Side-chain swaps in a nanobody against a Pseudomonas helicase

Target, a Pseudomonas helicase or one domain of it: MHQLPEPEEITKAKIRRLLTTGAIFPVMNNTRWAELINAMIDAPHMKPEFRLHSTLAPSDYCTEWDGEWHYHIHPVAEIEWIELRADSFDWLLSMLRKHNLPFSLEDGVPRVWGYTRPGMQPLWD

Starting nanobody, numbered sequentially like the target: QLQLVESGGGLVQAGGSMRLSCAASRNINDDEMGWHRQAPGKQRELVAKIFAKITYYADSVKGRFTISRDNTKNTVYLQMNSLKVEDTAVYYCAAGDWFDFFDYWGQGTQVTVSS

All structures and outcomes here are computed predictions, not laboratory measurements.

1. The first swap is D100E, in the binder's CDR3, where the aspartate has no stable contact with the target. Predicted affinity is essentially unchanged, so the starting sequence remains the working design. The longer glutamate only grazes target K12, apparently adding little.

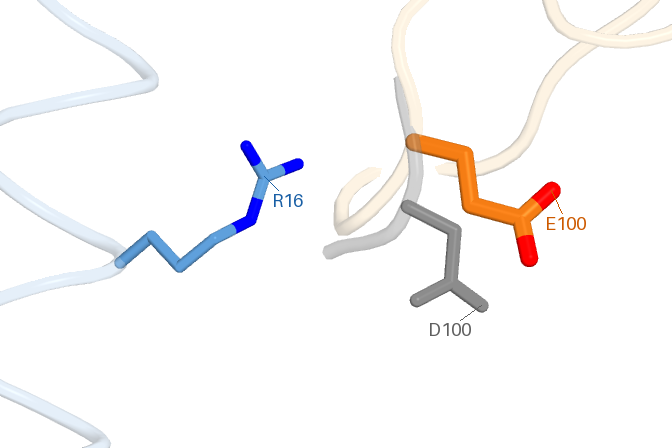
D100E near target R16, with the old side chain gray, the new one orange and target residues blue. Dashes in these pictures mark polar contacts in a single prediction; only those that persist from model to model count as bonds in the text.

2. D30E lengthens a CDR1 aspartate that rests against target T31 and hydrogen-bonds to it. Predicted binding is weaker, and D30 stays. The variant has no reliable pose, but an extra methylene may spoil the spacing of that hydrogen bond.

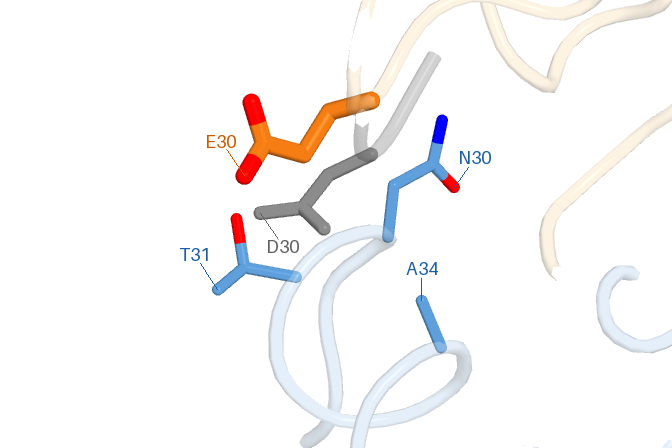
D30E with target N30, T31 and A34.

3. K53R replaces a CDR2 lysine that lies along target N38, I41 and D42, with a backbone hydrogen bond to N38 and a salt bridge to D42. Predicted affinity decreases sharply, so K53 stays. The variant cannot be placed with confidence. Since the charge is preserved, arginine's broader tip may be the difficulty.

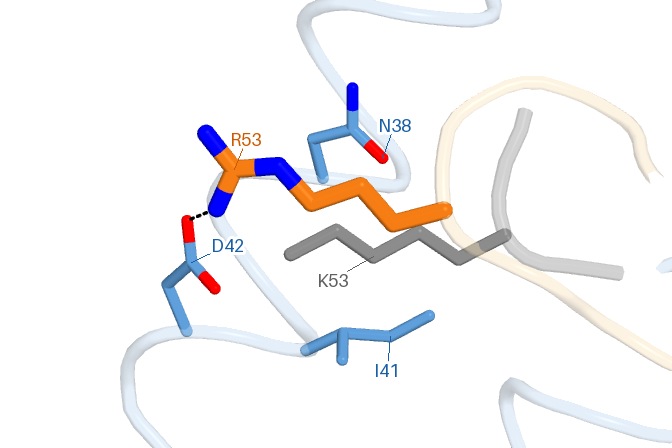
K53R with target N38, I41 and D42.

4. E32V removes a CDR1 negative charge that sits near another, target E8. The variant is predicted to bind much more tightly and becomes the working design. Valine merely brushes target N30, but the binder shifts: its F99 gains a backbone hydrogen bond to target N30 and contact with V76, while its F101 reaches target A77. Relief of charge repulsion probably matters more than valine's own packing.

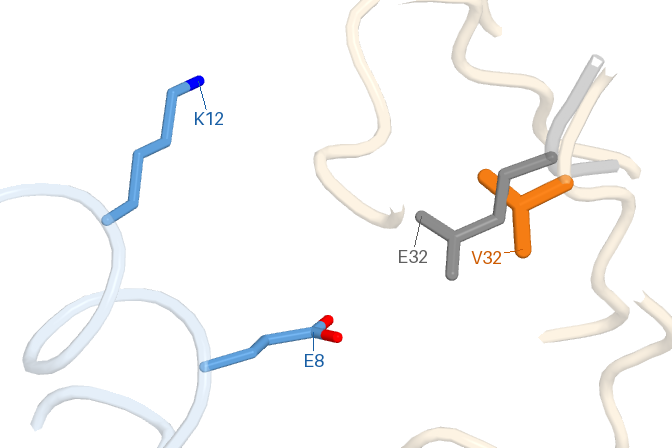
E32V with target E8 and K12.

5. I54L reshapes a CDR2 side chain nestled against target I37, H70 and I73. Predicted binding holds about steady, and I54 stays. Leucine meets the same residues, although binder A52 loses contact with target I37. This patch seems to accept either branched hydrocarbon.

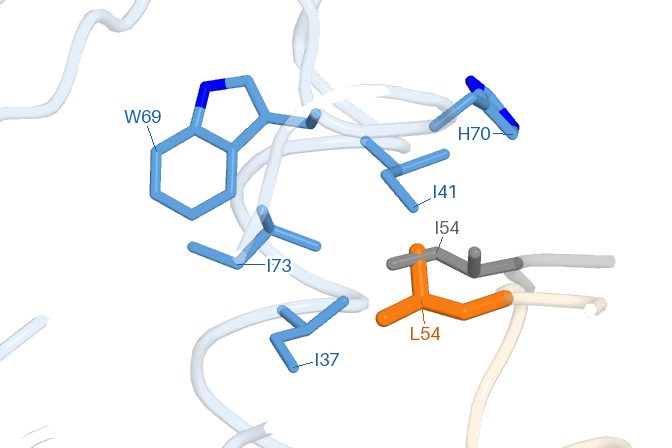
I54L with target I37, H70 and I73.

6. I54R puts a charge in place of that same isoleucine, beside target I37, H70 and I73. The modelled interface deteriorates greatly, and the swap is dropped. Arginine keeps those contacts and hydrogen-bonds to the I73 backbone. Binder D100 also gains a bond to the backbone of target V76, while binder F51 loses target A34. Partly burying a charge likely costs more than the new bonds return.

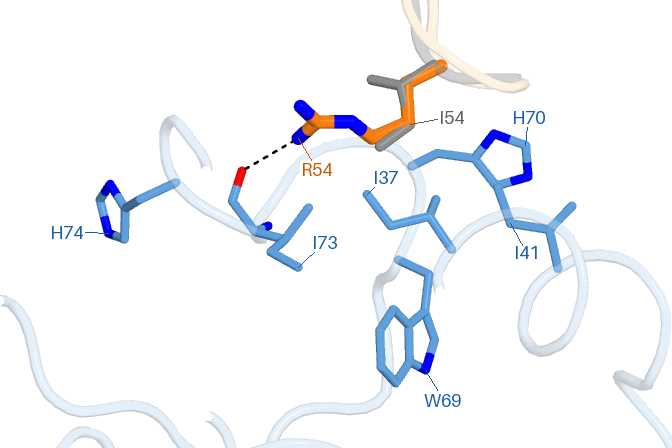
I54R with target I37, H70, I73 and H74.

7. This step pairs F51T and Y56V in CDR2. F51 contacts target N30, W33, A34, I37 and V76, while Y56 hydrogen-bonds to the backbone of target I73. Predicted binding is far weaker, and neither swap is kept. No dependable pose emerges. Losing the broad phenyl ring, the tyrosine's hydrogen bond or both could be responsible.

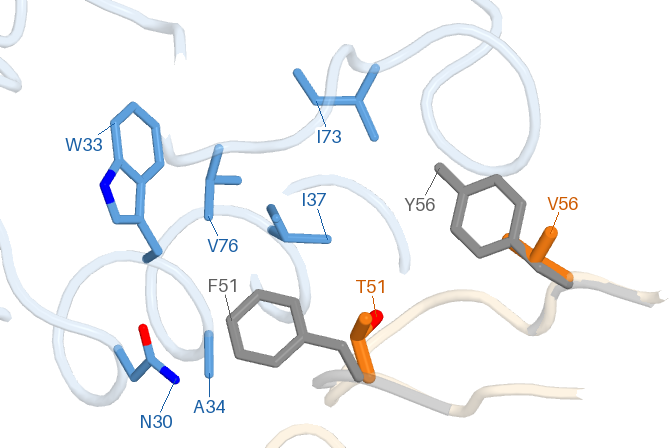
F51T and Y56V overlaid on the earlier pose, with target W33, I37, I73 and V76.

8. D103G removes the CDR3 side chain that forms a salt bridge with target K12. The swap is predicted to diminish binding severely, so D103 stays. The resulting pose is uncertain, but the lost charge pair and a more flexible loop are both plausible causes.

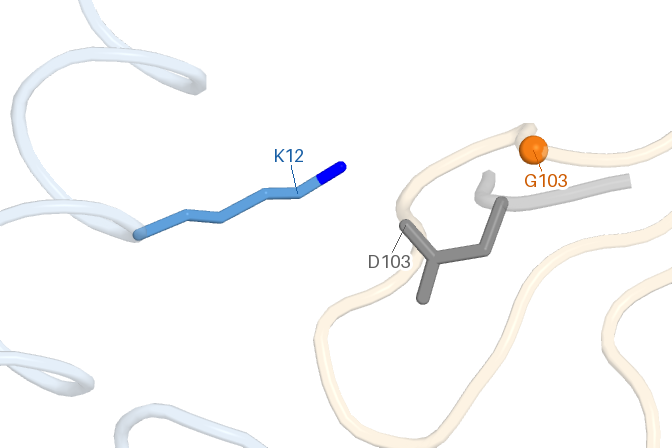
D103G with target K12.

9. W98Y shrinks a CDR3 aromatic residue that leans on target L19. Predicted affinity increases, and Y98 joins the working design. Tyrosine keeps that contact, binder F99 gains target P26 and M28, and binder D100 makes a backbone hydrogen bond to target K12. Binder F101 loses target A77. The smaller ring may let its neighbors settle more favorably.

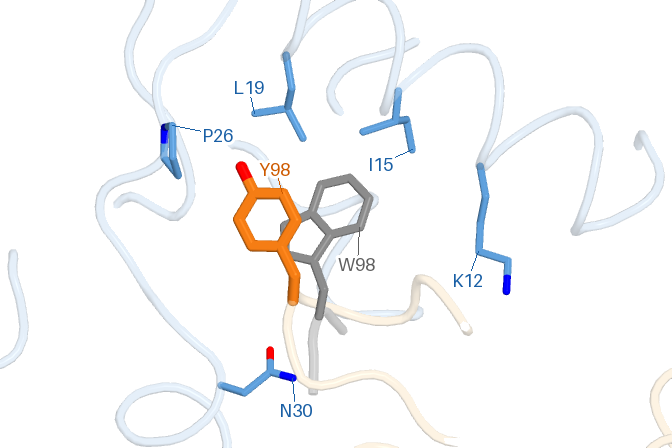
W98Y with target K12, L19 and P26.

10. D103W puts a bulky ring where the binder's aspartate now pairs with target R16. The variant is predicted to bind far more weakly and is set aside. Tryptophan finds no lasting partner, and the pose changes: binder Y98 moves from target L19 to N29 and N30, and binder F99 leaves target P26 and M28. As with glycine, the missing charge is a likely cause.

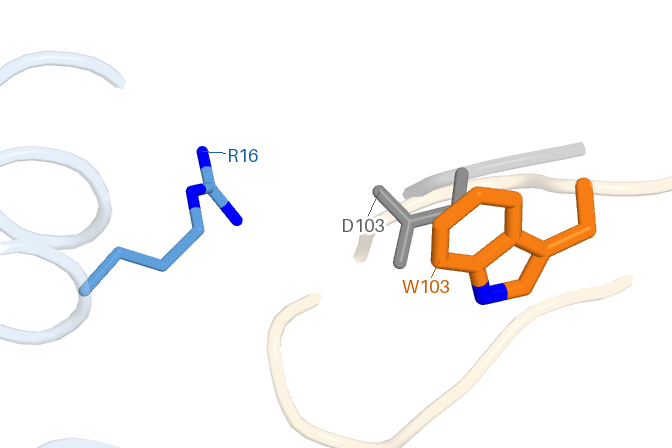
D103W with target R16.

11. I54L returns, together with F99L in CDR3. Binder I54 touches target I37, H70 and I73. Binder F99 touches target P26, M28, W33, V76, A77 and Y115, with a backbone hydrogen bond to N30. The modelled interface improves, and both swaps carry forward. L54 keeps the same partners, while L99 retains the bond and fits against target N29, V76, A77 and Y115. Binder D30 and G96 gain backbone bonds to target N30, though binder Y98 leaves target L19. A smaller residue at 99 may let the loops approach more closely, but neither swap is tested alone in this background.

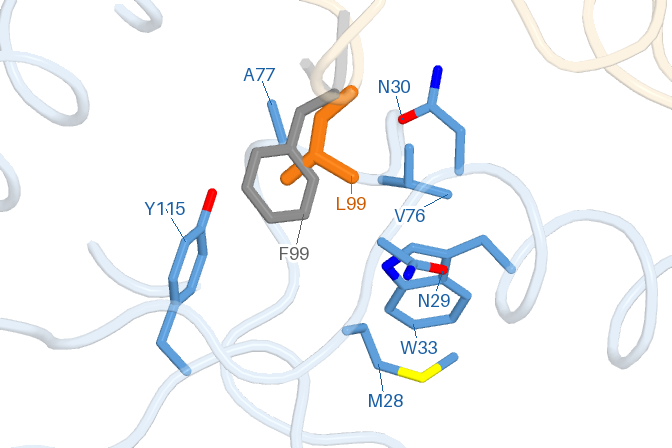
F99L with target N29, N30, V76, A77 and Y115.

12. D30N and D100G come together. Binder D30 hydrogen-bonds to target N30 and T31. Binder D100, though near the like charge of target E8, now lies against P75 and A77, bonds to the backbones of V76 and A77, and uses its own backbone to bond to K12. Predicted affinity decreases steeply, and both aspartates stay. In a shifted pose, the asparagine touches target T31 and A34 without the old hydrogen bonds, and glycine scarcely reaches target K12. This step cannot apportion the loss.

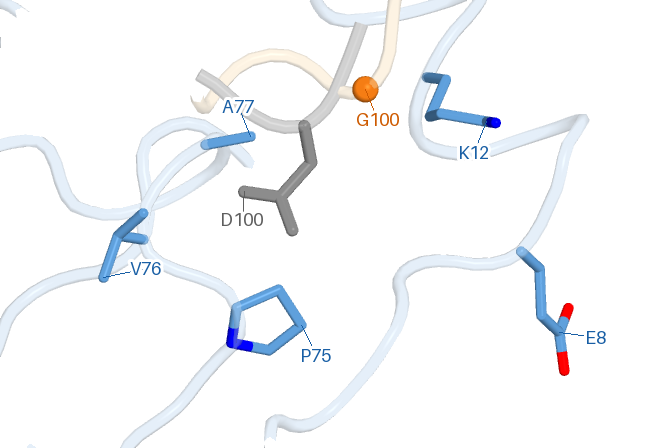
D100G, one of the paired swaps, with target K12, P75, V76 and A77.

13. D100G alone removes the binder side chain that engages target P75, V76 and A77. Predicted binding is much weaker, so D100 stays. Glycine keeps only the backbone bond to target K12, and as the binder moves, its F51, Y98 and L99 lose target V76, P26 and N29, respectively. The aspartate probably anchors CDR3, and its removal could suffice to explain step 12.

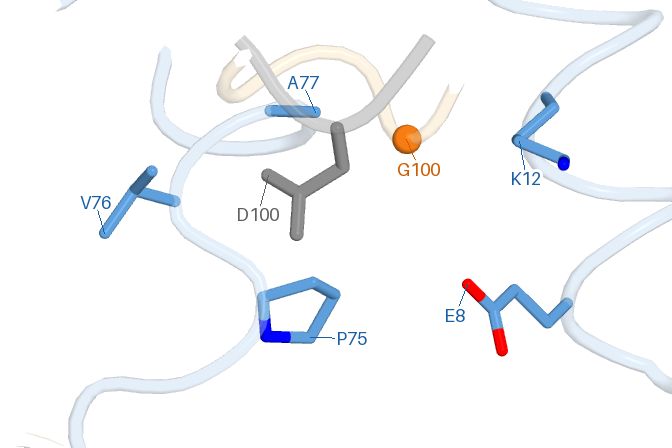
D100G alone, with target K12, P75, V76 and A77.

14. A52T enlarges a CDR2 alanine that sits against target A34. The swap is predicted to diminish binding and is dropped. Threonine adds contact with target I37 and a hydrogen bond to N38. However, binder K53 loses its own bond to N38 and its packing against target D42, and binder D30 stops packing against target T31. The added bulk seems to unseat useful neighbors.

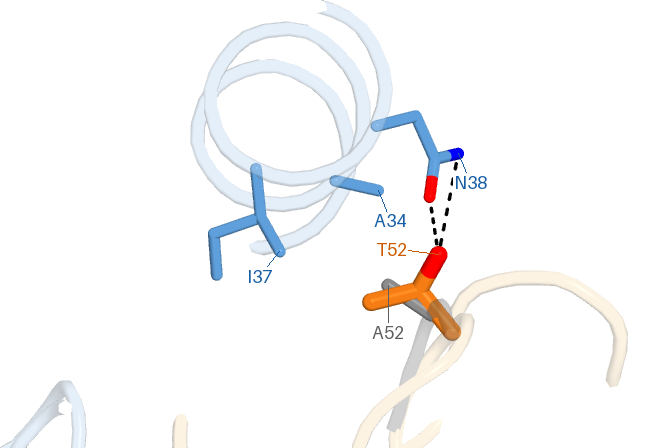
A52T with target A34, I37 and N38.

15. L99F and F101Y change CDR3 together. L99 contacts target N29, N30, V76, A77 and Y115, while F101 lies against target K12, I15, R16, L19 and A77. The modelled interface deteriorates markedly, and neither is kept. F99 now meets only target L19, while Y101 touches target E8, T11 and A77 and hydrogen-bonds to E78. The loop appears to rearrange, and either swap could be the trigger.

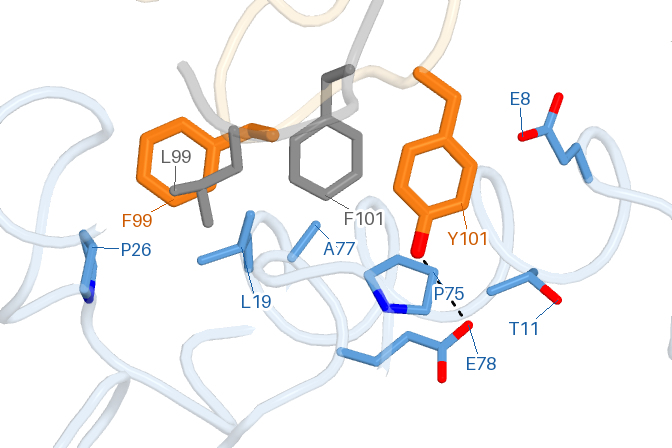
L99F and F101Y with target E8, T11, L19, A77 and E78.

16. D103Q offers a neutral, polar replacement for the binder aspartate paired with target R16. Predicted affinity decreases greatly, and D103 stays. Glutamine makes no persistent contact, and binder L99 and F101 lose target N29 and L19, respectively. Tiny, bulky and polar replacements all fare poorly here, which points to the charge.

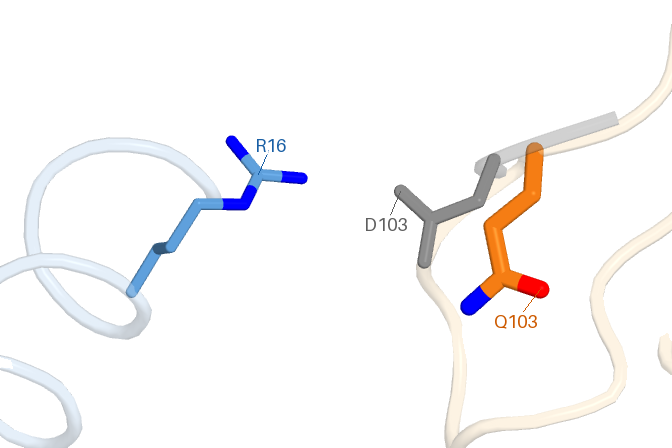
D103Q with target R16.

17. G96D adds a charged side chain to a CDR3 glycine whose backbone bonds to target N30. The variant is predicted to bind much more weakly, so G96 stays. Aspartate forms a salt bridge with target K12 but also approaches the negative E8. The binder shifts, and its residues 96 and 99 lose their backbone bonds to target N30. Repulsion, crowding or reduced backbone freedom may outweigh the new bridge.

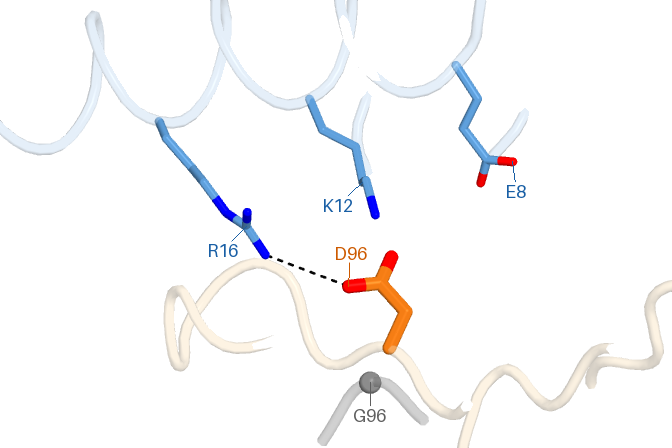
G96D with target E8, K12 and R16.

The best design is the working design from step 11, carrying E32V, I54L, W98Y and F99L. It has a confidently modelled interface and is predicted to bind far more tightly than the start.

Final sequence: QLQLVESGGGLVQAGGSMRLSCAASRNINDDVMGWHRQAPGKQRELVAKIFAKLTYYADSVKGRFTISRDNTKNTVYLQMNSLKVEDTAVYYCAAGDYLDFFDYWGQGTQVTVSS

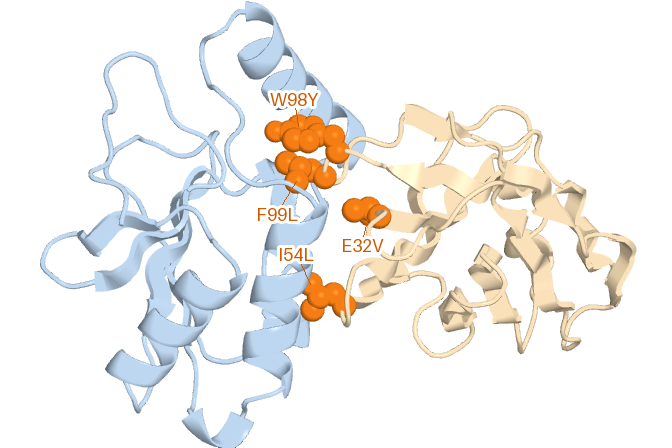
The final complex, with the target pale blue, the binder pale orange and side chains that differ from the start as orange spheres.

Against this target, the predictions favor hydrophobic packing framed by well-placed polar contacts. In CDR2, that means aromatic F51 against target W33, I37 and V76, a small residue at 52, and leucine or isoleucine at 54. Binder K49 and K53 pair with target E8 and D42, respectively. In CDR1, they favor a short aspartate at 30 for target T31 and an uncharged residue such as valine at 32.

In CDR3, the favored arrangement has G96 and L99 making backbone bonds to target N30, Y98 against target P26, and F101 along the target helix from K12 to L19. Aspartate suits both 100, where it holds the backbone of target V76 and A77, and 103, where it pairs with target R16. The predictions argue against acidic residues at 32 or 96, arginine at 53 or 54, added bulk at 30 or 52, and stripping the charge from 100 or 103. A new hydrogen bond or salt bridge is not expected to help if it displaces these established contacts.